# A nanobody against a Spirosoma response regulator

The starting design is a nanobody (VHH) that sits across helices and loops of a Spirosoma response regulator, covering an acidic patch and a neighboring hydrophobic surface.

Starting nanobody: EVQLVESGGGLVQAGESLRLSCAASGSLSNVYAMGWYRQPPGKQREGVAAIYFGDVPAYAESVKGRFAISKANAKNTVYLQMNSLRPEDTAVYYCKVTIGGRRYWGQGTQVTVSS

Target, possibly one domain of the full protein: MIDTPTPWIALLDDDEDDFMFWQYGFDNWAKTISLKWFVSAESFLGEAAKAANRPTAIVLDGVVPTDDQEAWLTTFLGHVCCQNIPVFMLSGQFNQEQQQRFLALGASGYLVKPTSFQELQDIILKVVDKQGPPVASL

Here is the predicted structure of the unmutated complex.
Amino acid sequence: MIDTPTPWIALLDDDEDDFMFWQYGFDNWAKTISLKWFVSAESFLGEAAKAANRPTAIVLDGVVPTDDQEAWLTTFLGHVCCQNIPVFMLSGQFNQEQQQRFLALGASGYLVKPTSFQELQDIILKVVDKQGPPVASL
Amino acid sequence: EVQLVESGGGLVQAGESLRLSCAASGSLSNVYAMGWYRQPPGKQREGVAAIYFGDVPAYAESVKGRFAISKANAKNTVYLQMNSLRPEDTAVYYCKVTIGGRRYWGQGTQVTVSS
Repeated sequence: MIDTPTPWIALLDDDEDDFMFWQYGFDNWAKTISLKWFVSAESFLGEAAKAANRPTAIVLDGVVPTDDQEAWLTTFLGHVCCQNIPVFMLSGQFNQEQQQRFLALGASGYLVKPTSFQELQDIILKVVDKQGPPVASL
Repeated sequence: EVQLVESGGGLVQAGESLRLSCAASGSLSNVYAMGWYRQPPGKQREGVAAIYFGDVPAYAESVKGRFAISKANAKNTVYLQMNSLRPEDTAVYYCKVTIGGRRYWGQGTQVTVSS
């Protein structure tokens, strides 16, 4: 029991401002879960291949070298690292057509970047409470 | 557009303090984050500290407890108080503002910490 690997959540985002804000949120509301930040899908896949445990969830915004969220969503859902791991899509603003496409592709949720401390809390608690690949409609 | 002017960089000895300022002008409604990045010699630019939504400060782990970010009242100016400076804090420090997904950068100010 003592050597159980720390649960972790992957944040794939090319903006370190987002990481610092999410880390602040994890420090306040998810202290037992490690937040790991990746600016590229390749670095995430490399870490997932080496890690003692799979991520509890993936939060996908933009990554270099490409910013094609649908392609990366599809790649992760089909990848051996990440089968049955919930993938939450993060968007700068709400877009209903985009939400419908992400959910149809198998995303577990569609999140809009928080505009307040309270919204950050709501998103973090939603992401850390997810188990398996549910269909989210909010 | 948004213009950012940094000031306060310089050469100091390890253990000393320095205070950077960044004055922002232009269209500054709905600021997501305003703060500081740094680029150490031969390394990539990294986040240092930012204020989110004009209120919530956050810090990179390497500077927690030593650096403090603050905002002047209703002015669009942020300050970075850097205490207990170490040689590894040597970098060009950049002010950054993020508004509606757009990112604005200052020209940078050199901070050099000698042992």

Numbering is sequential along each chain rather than by antibody convention. The nanobody's Y32, A33, Y37, G47, K96, T98 and R103 meet the target's acidic run, D15 to D18. Its CDR2 residues Y52, F53, V56 and A58 cover target M20, F21, Y24 and T115 to F117, while its framework K64 pairs with target D27.

Both the structures and the effects on binding are computational predictions, not experimental measurements. Each mutant is compared with the parent sequence, the best nanobody so far.

## A33→S

Q: A33 in CDR1 rests against target D17. What does adding a hydroxyl do?

A: The mutant scores about level with the parent sequence and is not kept. Serine hydrogen-bonds to target D17, perhaps only repaying the cost of shedding water.

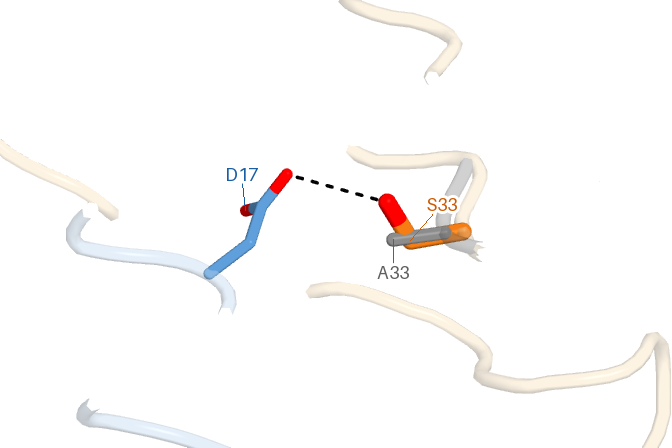
A33→S beside target D17, with the old side chain gray, the new one orange and target residues blue. The close-ups each come from a single predicted structure, whose polar contacts are dashed; the text counts only contacts that most of the models share.

## Y52→W

Q: Y52 lies against target D17 and F21 and hydrogen-bonds to that aspartate's backbone. How does tryptophan compare?

A: It scores far below the parent sequence, and no reliable binding pose emerges. The larger ring probably fits poorly here.

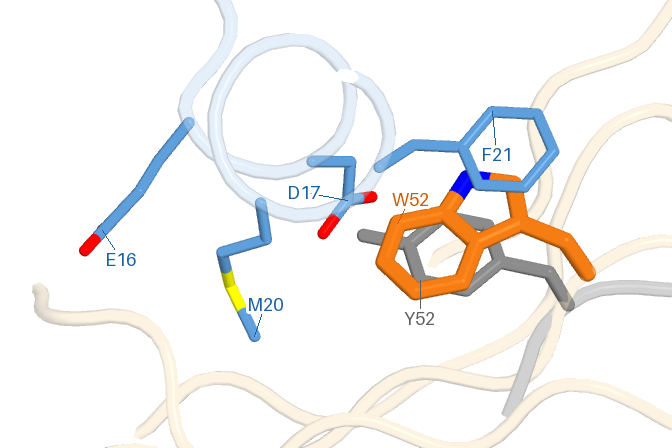
Y52→W near target E16, D17, M20 and F21.

## Y52→F/R103→K

Q: Y52 bonds to the backbone of target D17, and R103 in CDR3 forms a salt bridge with target D15. What follows from two conservative substitutions?

A: This mutant is superior by the score and becomes the parent sequence. F52 gives up the hydrogen bond but touches target D17, M20 and F21, while K103 keeps the bridge. A nonpolar ring may suit the two hydrophobic neighbors, though neither substitution can take sole credit.

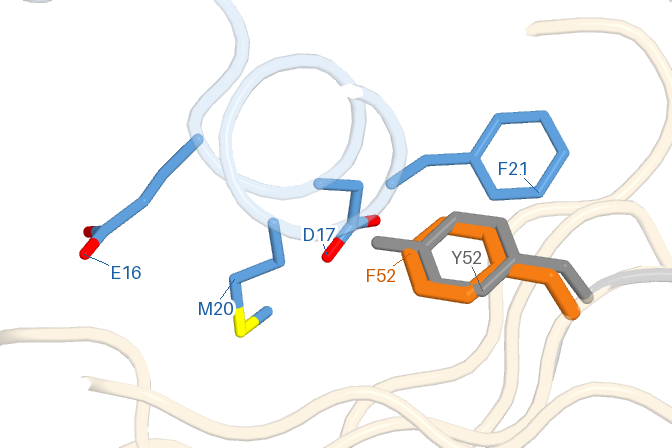
Y52→F near target E16, D17, M20 and F21.

## F53→L/P57→W

Q: F53 contacts target F21, T115 and S116, while P57 only grazes target Y24. What if one shrinks and the other grows?

A: The pair is far inferior by the score and cannot be placed with confidence. Losing an aromatic ring, losing proline's rigidity or adding bulk could each unsettle CDR2.

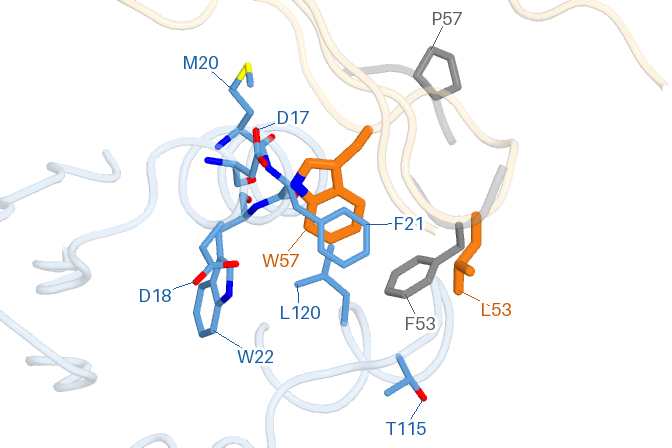
F53→L/P57→W laid onto the earlier design's pose, near target M20, F21 and T115.

## Y32→R/F52→L

Q: Y32 hydrogen-bonds to target D18, and F52 meets target D17, M20 and F21. How do arginine and leucine fare in their places?

A: They score far below the parent sequence, with no dependable pose. Positive charge might suit the acidic patch, but apparently does not offset removing both rings.

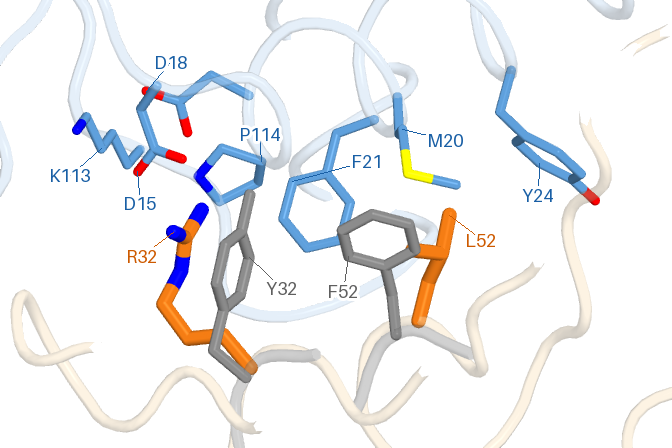
Y32→R/F52→L near target D15, D18, M20 and F21.

## V56→M

Q: V56 sits against target Y24 and F117. What does a longer hydrophobic side chain do?

A: By the score, it is inferior. Methionine reaches the same two rings, so the contacts offer no explanation, though restraining its flexible chain may carry a cost.

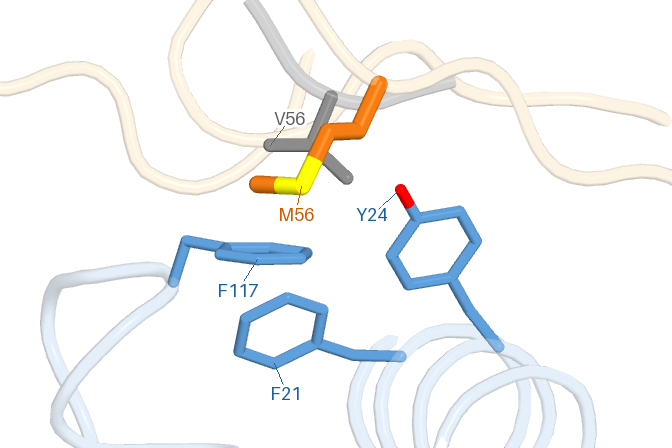
V56→M near target F21, Y24 and F117.

## A33→G

Q: A33 touches target D17. What happens without its methyl group?

A: The mutant scores far below the parent sequence, and its placement is uncertain. Glycine may both leave a gap and loosen CDR1.

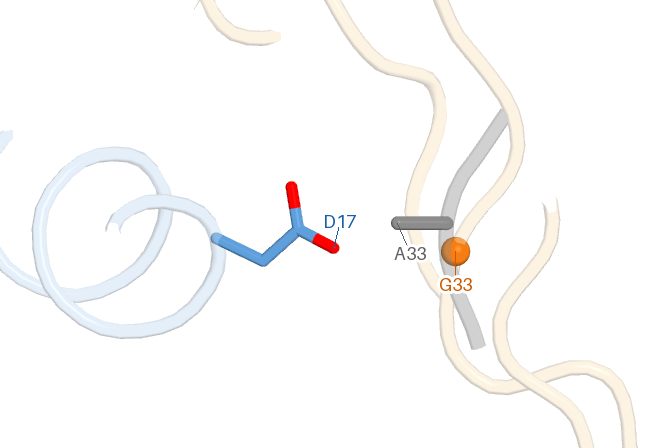
A33→G beside target D17.

## Y32→F

Q: Y32 hydrogen-bonds to target D18. What if the ring stays and the hydroxyl goes?

A: The result is far inferior by the score and lacks a trustworthy pose. Since only the hydroxyl changes, its bond to the carboxylate probably helps anchor CDR1.

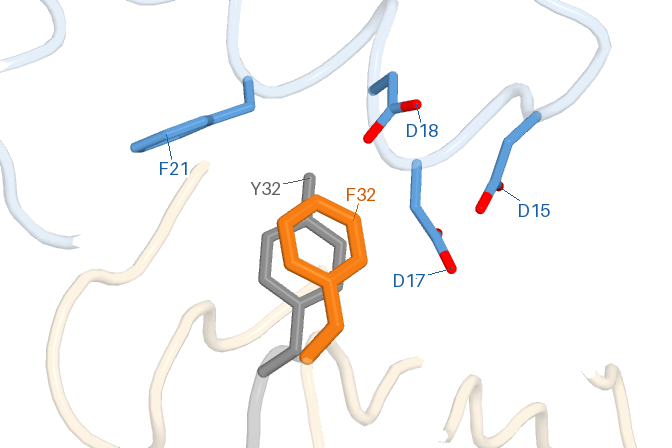
Y32→F near target D15, D17, D18 and F21.

## A33→Y/A58→I

Q: A33 meets target D17, and A58 meets target M20 and Y24. What comes of enlarging both?

A: This mutant scores below the parent sequence. Y33 and now Y32 touch target D17, and I58 adds target F117. However, G47 loses its backbone bond to target E16, V56 its contact with target Y24, and K96 its bridge to target D15. The added bulk seems to displace existing interactions.

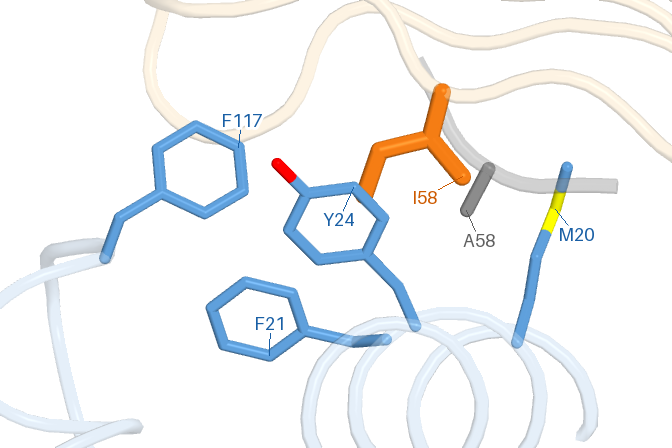
A58→I near target M20, F21, Y24 and F117.

## A58→V

Q: A58 rests on target M20 and Y24. How does a modest enlargement fare alone?

A: Valine is inferior by the score. It gains no new partner, and its branched side chain may crowd a space that alanine already fills.

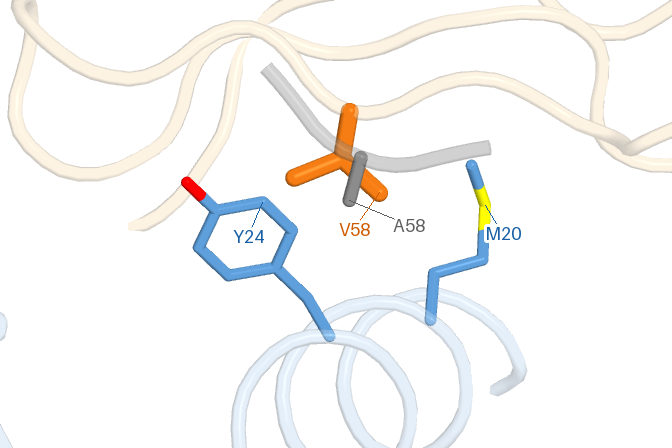
A58→V beside target M20 and Y24.

## T98→F

Q: T98 in CDR3 hydrogen-bonds to target D17. What does an aromatic ring do here?

A: It scores far below the parent sequence, and no convincing complex emerges. Phenylalanine cannot make that bond and probably crowds the charged aspartate.

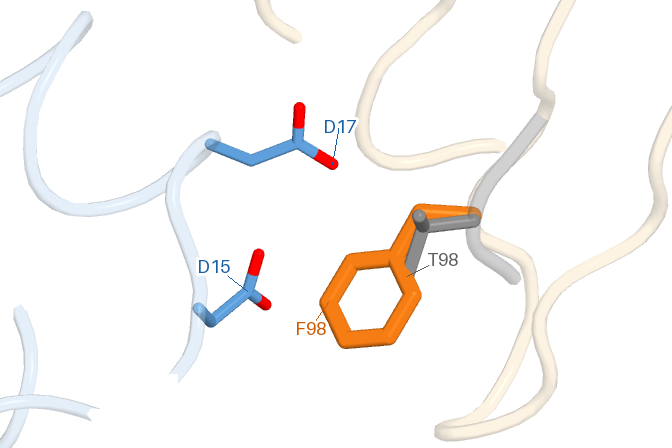
T98→F laid onto the earlier design's pose, near target D15 and D17.

## F52→Y/A58→F

Q: F52 contacts target D17, M20 and F21, and A58 contacts target M20 and Y24. What if tyrosine returns alongside a new ring?

A: By the score, the pair is far inferior, and its pose is unresolved. Tyrosine is accommodated in the starting design, so bulk at 58 is the likelier cause.

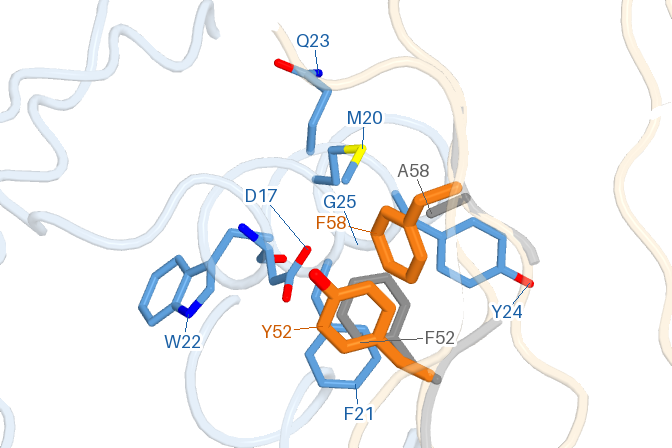
F52→Y/A58→F laid onto the earlier design's pose, near target D17, M20, F21 and Y24.

## A50→G/F52→Y

Q: A50 in CDR2 just brushes target M20, while F52 lies against target D17, M20 and F21. How do glycine and tyrosine combine?

A: They score far below the parent sequence. G50 remains marginal and Y52 adds a hydrogen bond to target D17, but T98 loses its own. Competition for the aspartate or a looser backbone could be responsible.

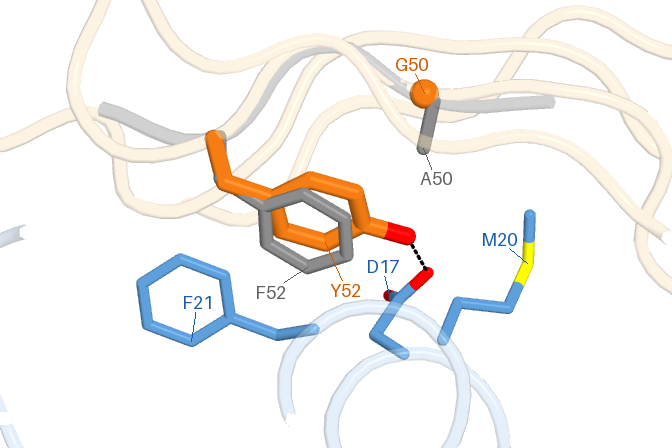
A50→G/F52→Y near target D17, M20 and F21.

## Y32→F/F53→L

Q: Y32 bonds to target D18, and F53 covers target F21, T115 and S116. What happens when both are trimmed?

A: The mutant is far inferior by the score. The pose shifts: F32 meets target F21, L53 meets target F21, S116 and F117, and A33 leaves target D17. This again suggests that the Y32 hydroxyl holds CDR1 in place.

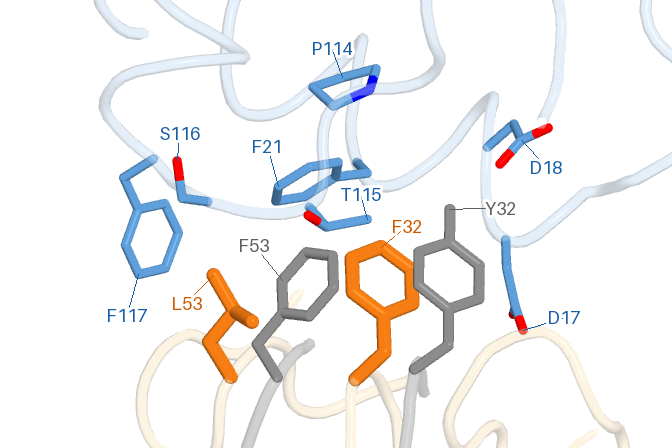
Y32→F/F53→L near target D18, F21, S116 and F117.

## F53→L

Q: With F53 on target F21, T115 and S116, what does leucine do by itself?

A: It scores below the parent sequence. L53 keeps those partners, and Y32 and V56 gain contact with target F21. The contacts alone do not explain the decline, though a flat ring may fit this surface more closely.

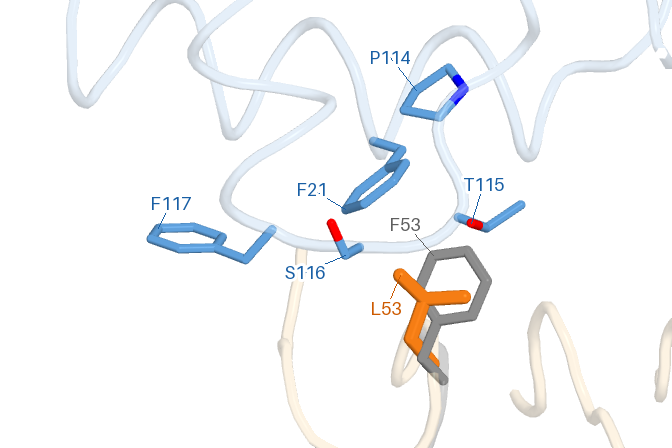
F53→L near target F21, T115 and S116.

## A33→S

Q: A33 still touches target D17, and the parent sequence now carries F52 and K103. How does serine fare here?

A: It is superior by the score and is carried forward. S33 hydrogen-bonds to target D17 just as before, so the bond's value seems to depend on its surroundings.

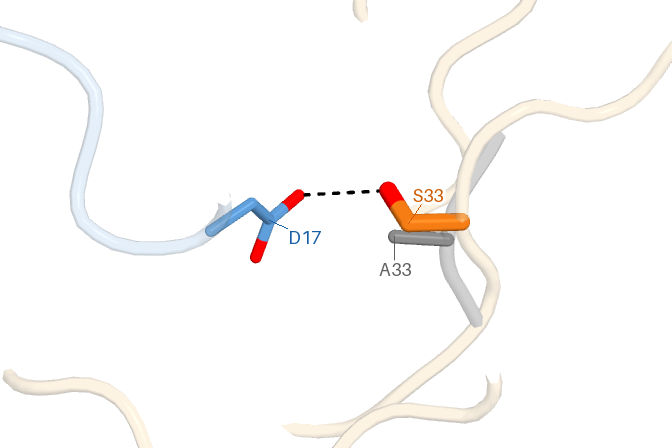
A33→S beside target D17.

## F52→S

Q: F52 lies against target D17, M20 and F21. What if a small polar residue replaces it?

A: The mutant scores above the parent sequence and replaces it. S52 touches target F21 and T115 and hydrogen-bonds to the latter's backbone. Y32 gains target F21, K113 and T115, while F53 leaves target F21 and S116. Removing the ring plausibly lets the nanobody settle against the target loop.

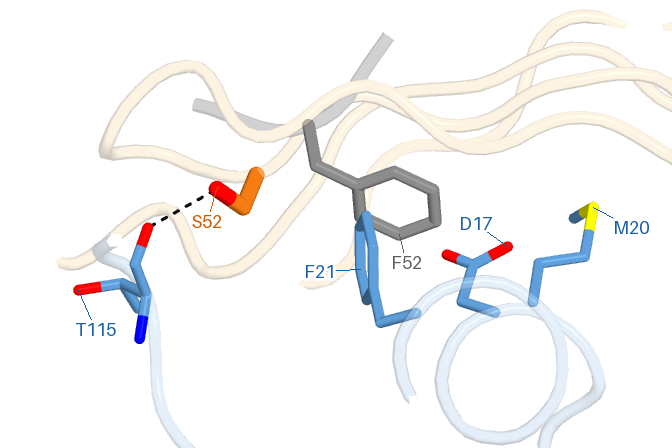
F52→S near target D17, M20, F21 and T115.

## S52→N

Q: S52 touches target F21 and bonds to the backbone of target T115. How does another polar residue compare?

A: Asparagine is far inferior by the score. It keeps both neighbors but loses the hydrogen bond, and F53 loses target T115. The longer amide probably lacks the geometry for that bond.

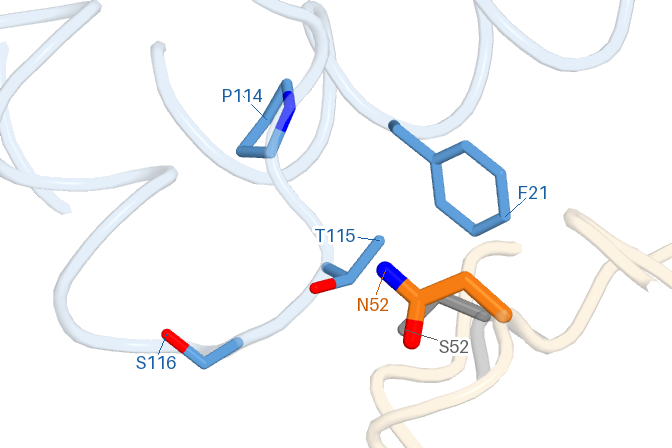
S52→N near target F21, P114, T115 and S116.

## What this target wants

The best design carries A33→S/Y52→S/R103→K, scores far above the start and has a confidently predicted interface.

Final nanobody: EVQLVESGGGLVQAGESLRLSCAASGSLSNVYSMGWYRQPPGKQREGVAAISFGDVPAYAESVKGRFAISKANAKNTVYLQMNSLRPEDTAVYYCKVTIGGRKYWGQGTQVTVSS

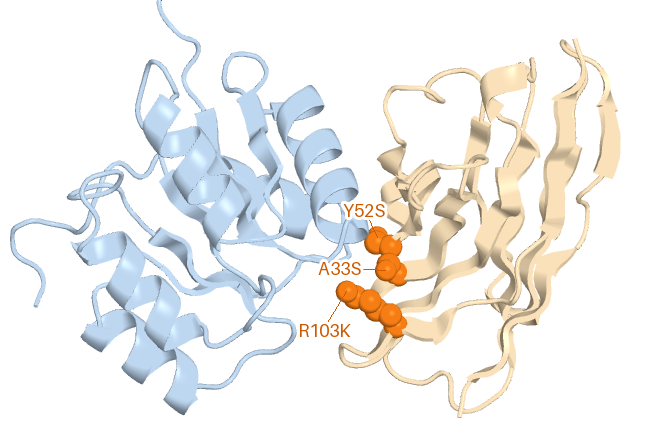
The final complex, with the target pale blue, the nanobody pale orange and side chains that differ from the start as orange spheres.

At the acidic patch, the predictions favor hydroxyls and positive charges. Y32 bonds to target D18, and S33 and Y37 to target D17. K96 bridges target D15 and D17, K103 now bridges target D14, and K64 pairs with target D27 farther along. The roles of Y37, K64 and K96 rest on modeled contacts alone, since they are never varied.

In CDR2, the predictions favor serine at 52, bonding to the backbone of target T115, with phenylalanine beside it at 53. Compact hydrophobic side chains suit the remaining surface: valine at 56 against target Y24 and F117, and alanine at 58 against target M20 and F21.

The predictions argue against removing the nanobody's Y32 hydroxyl, and against glycine at 33, tryptophan or asparagine at 52, leucine at 53, and added bulk at 56, 58 or 98. Overall, they favor well-placed hydroxyls and a close fit over larger side chains.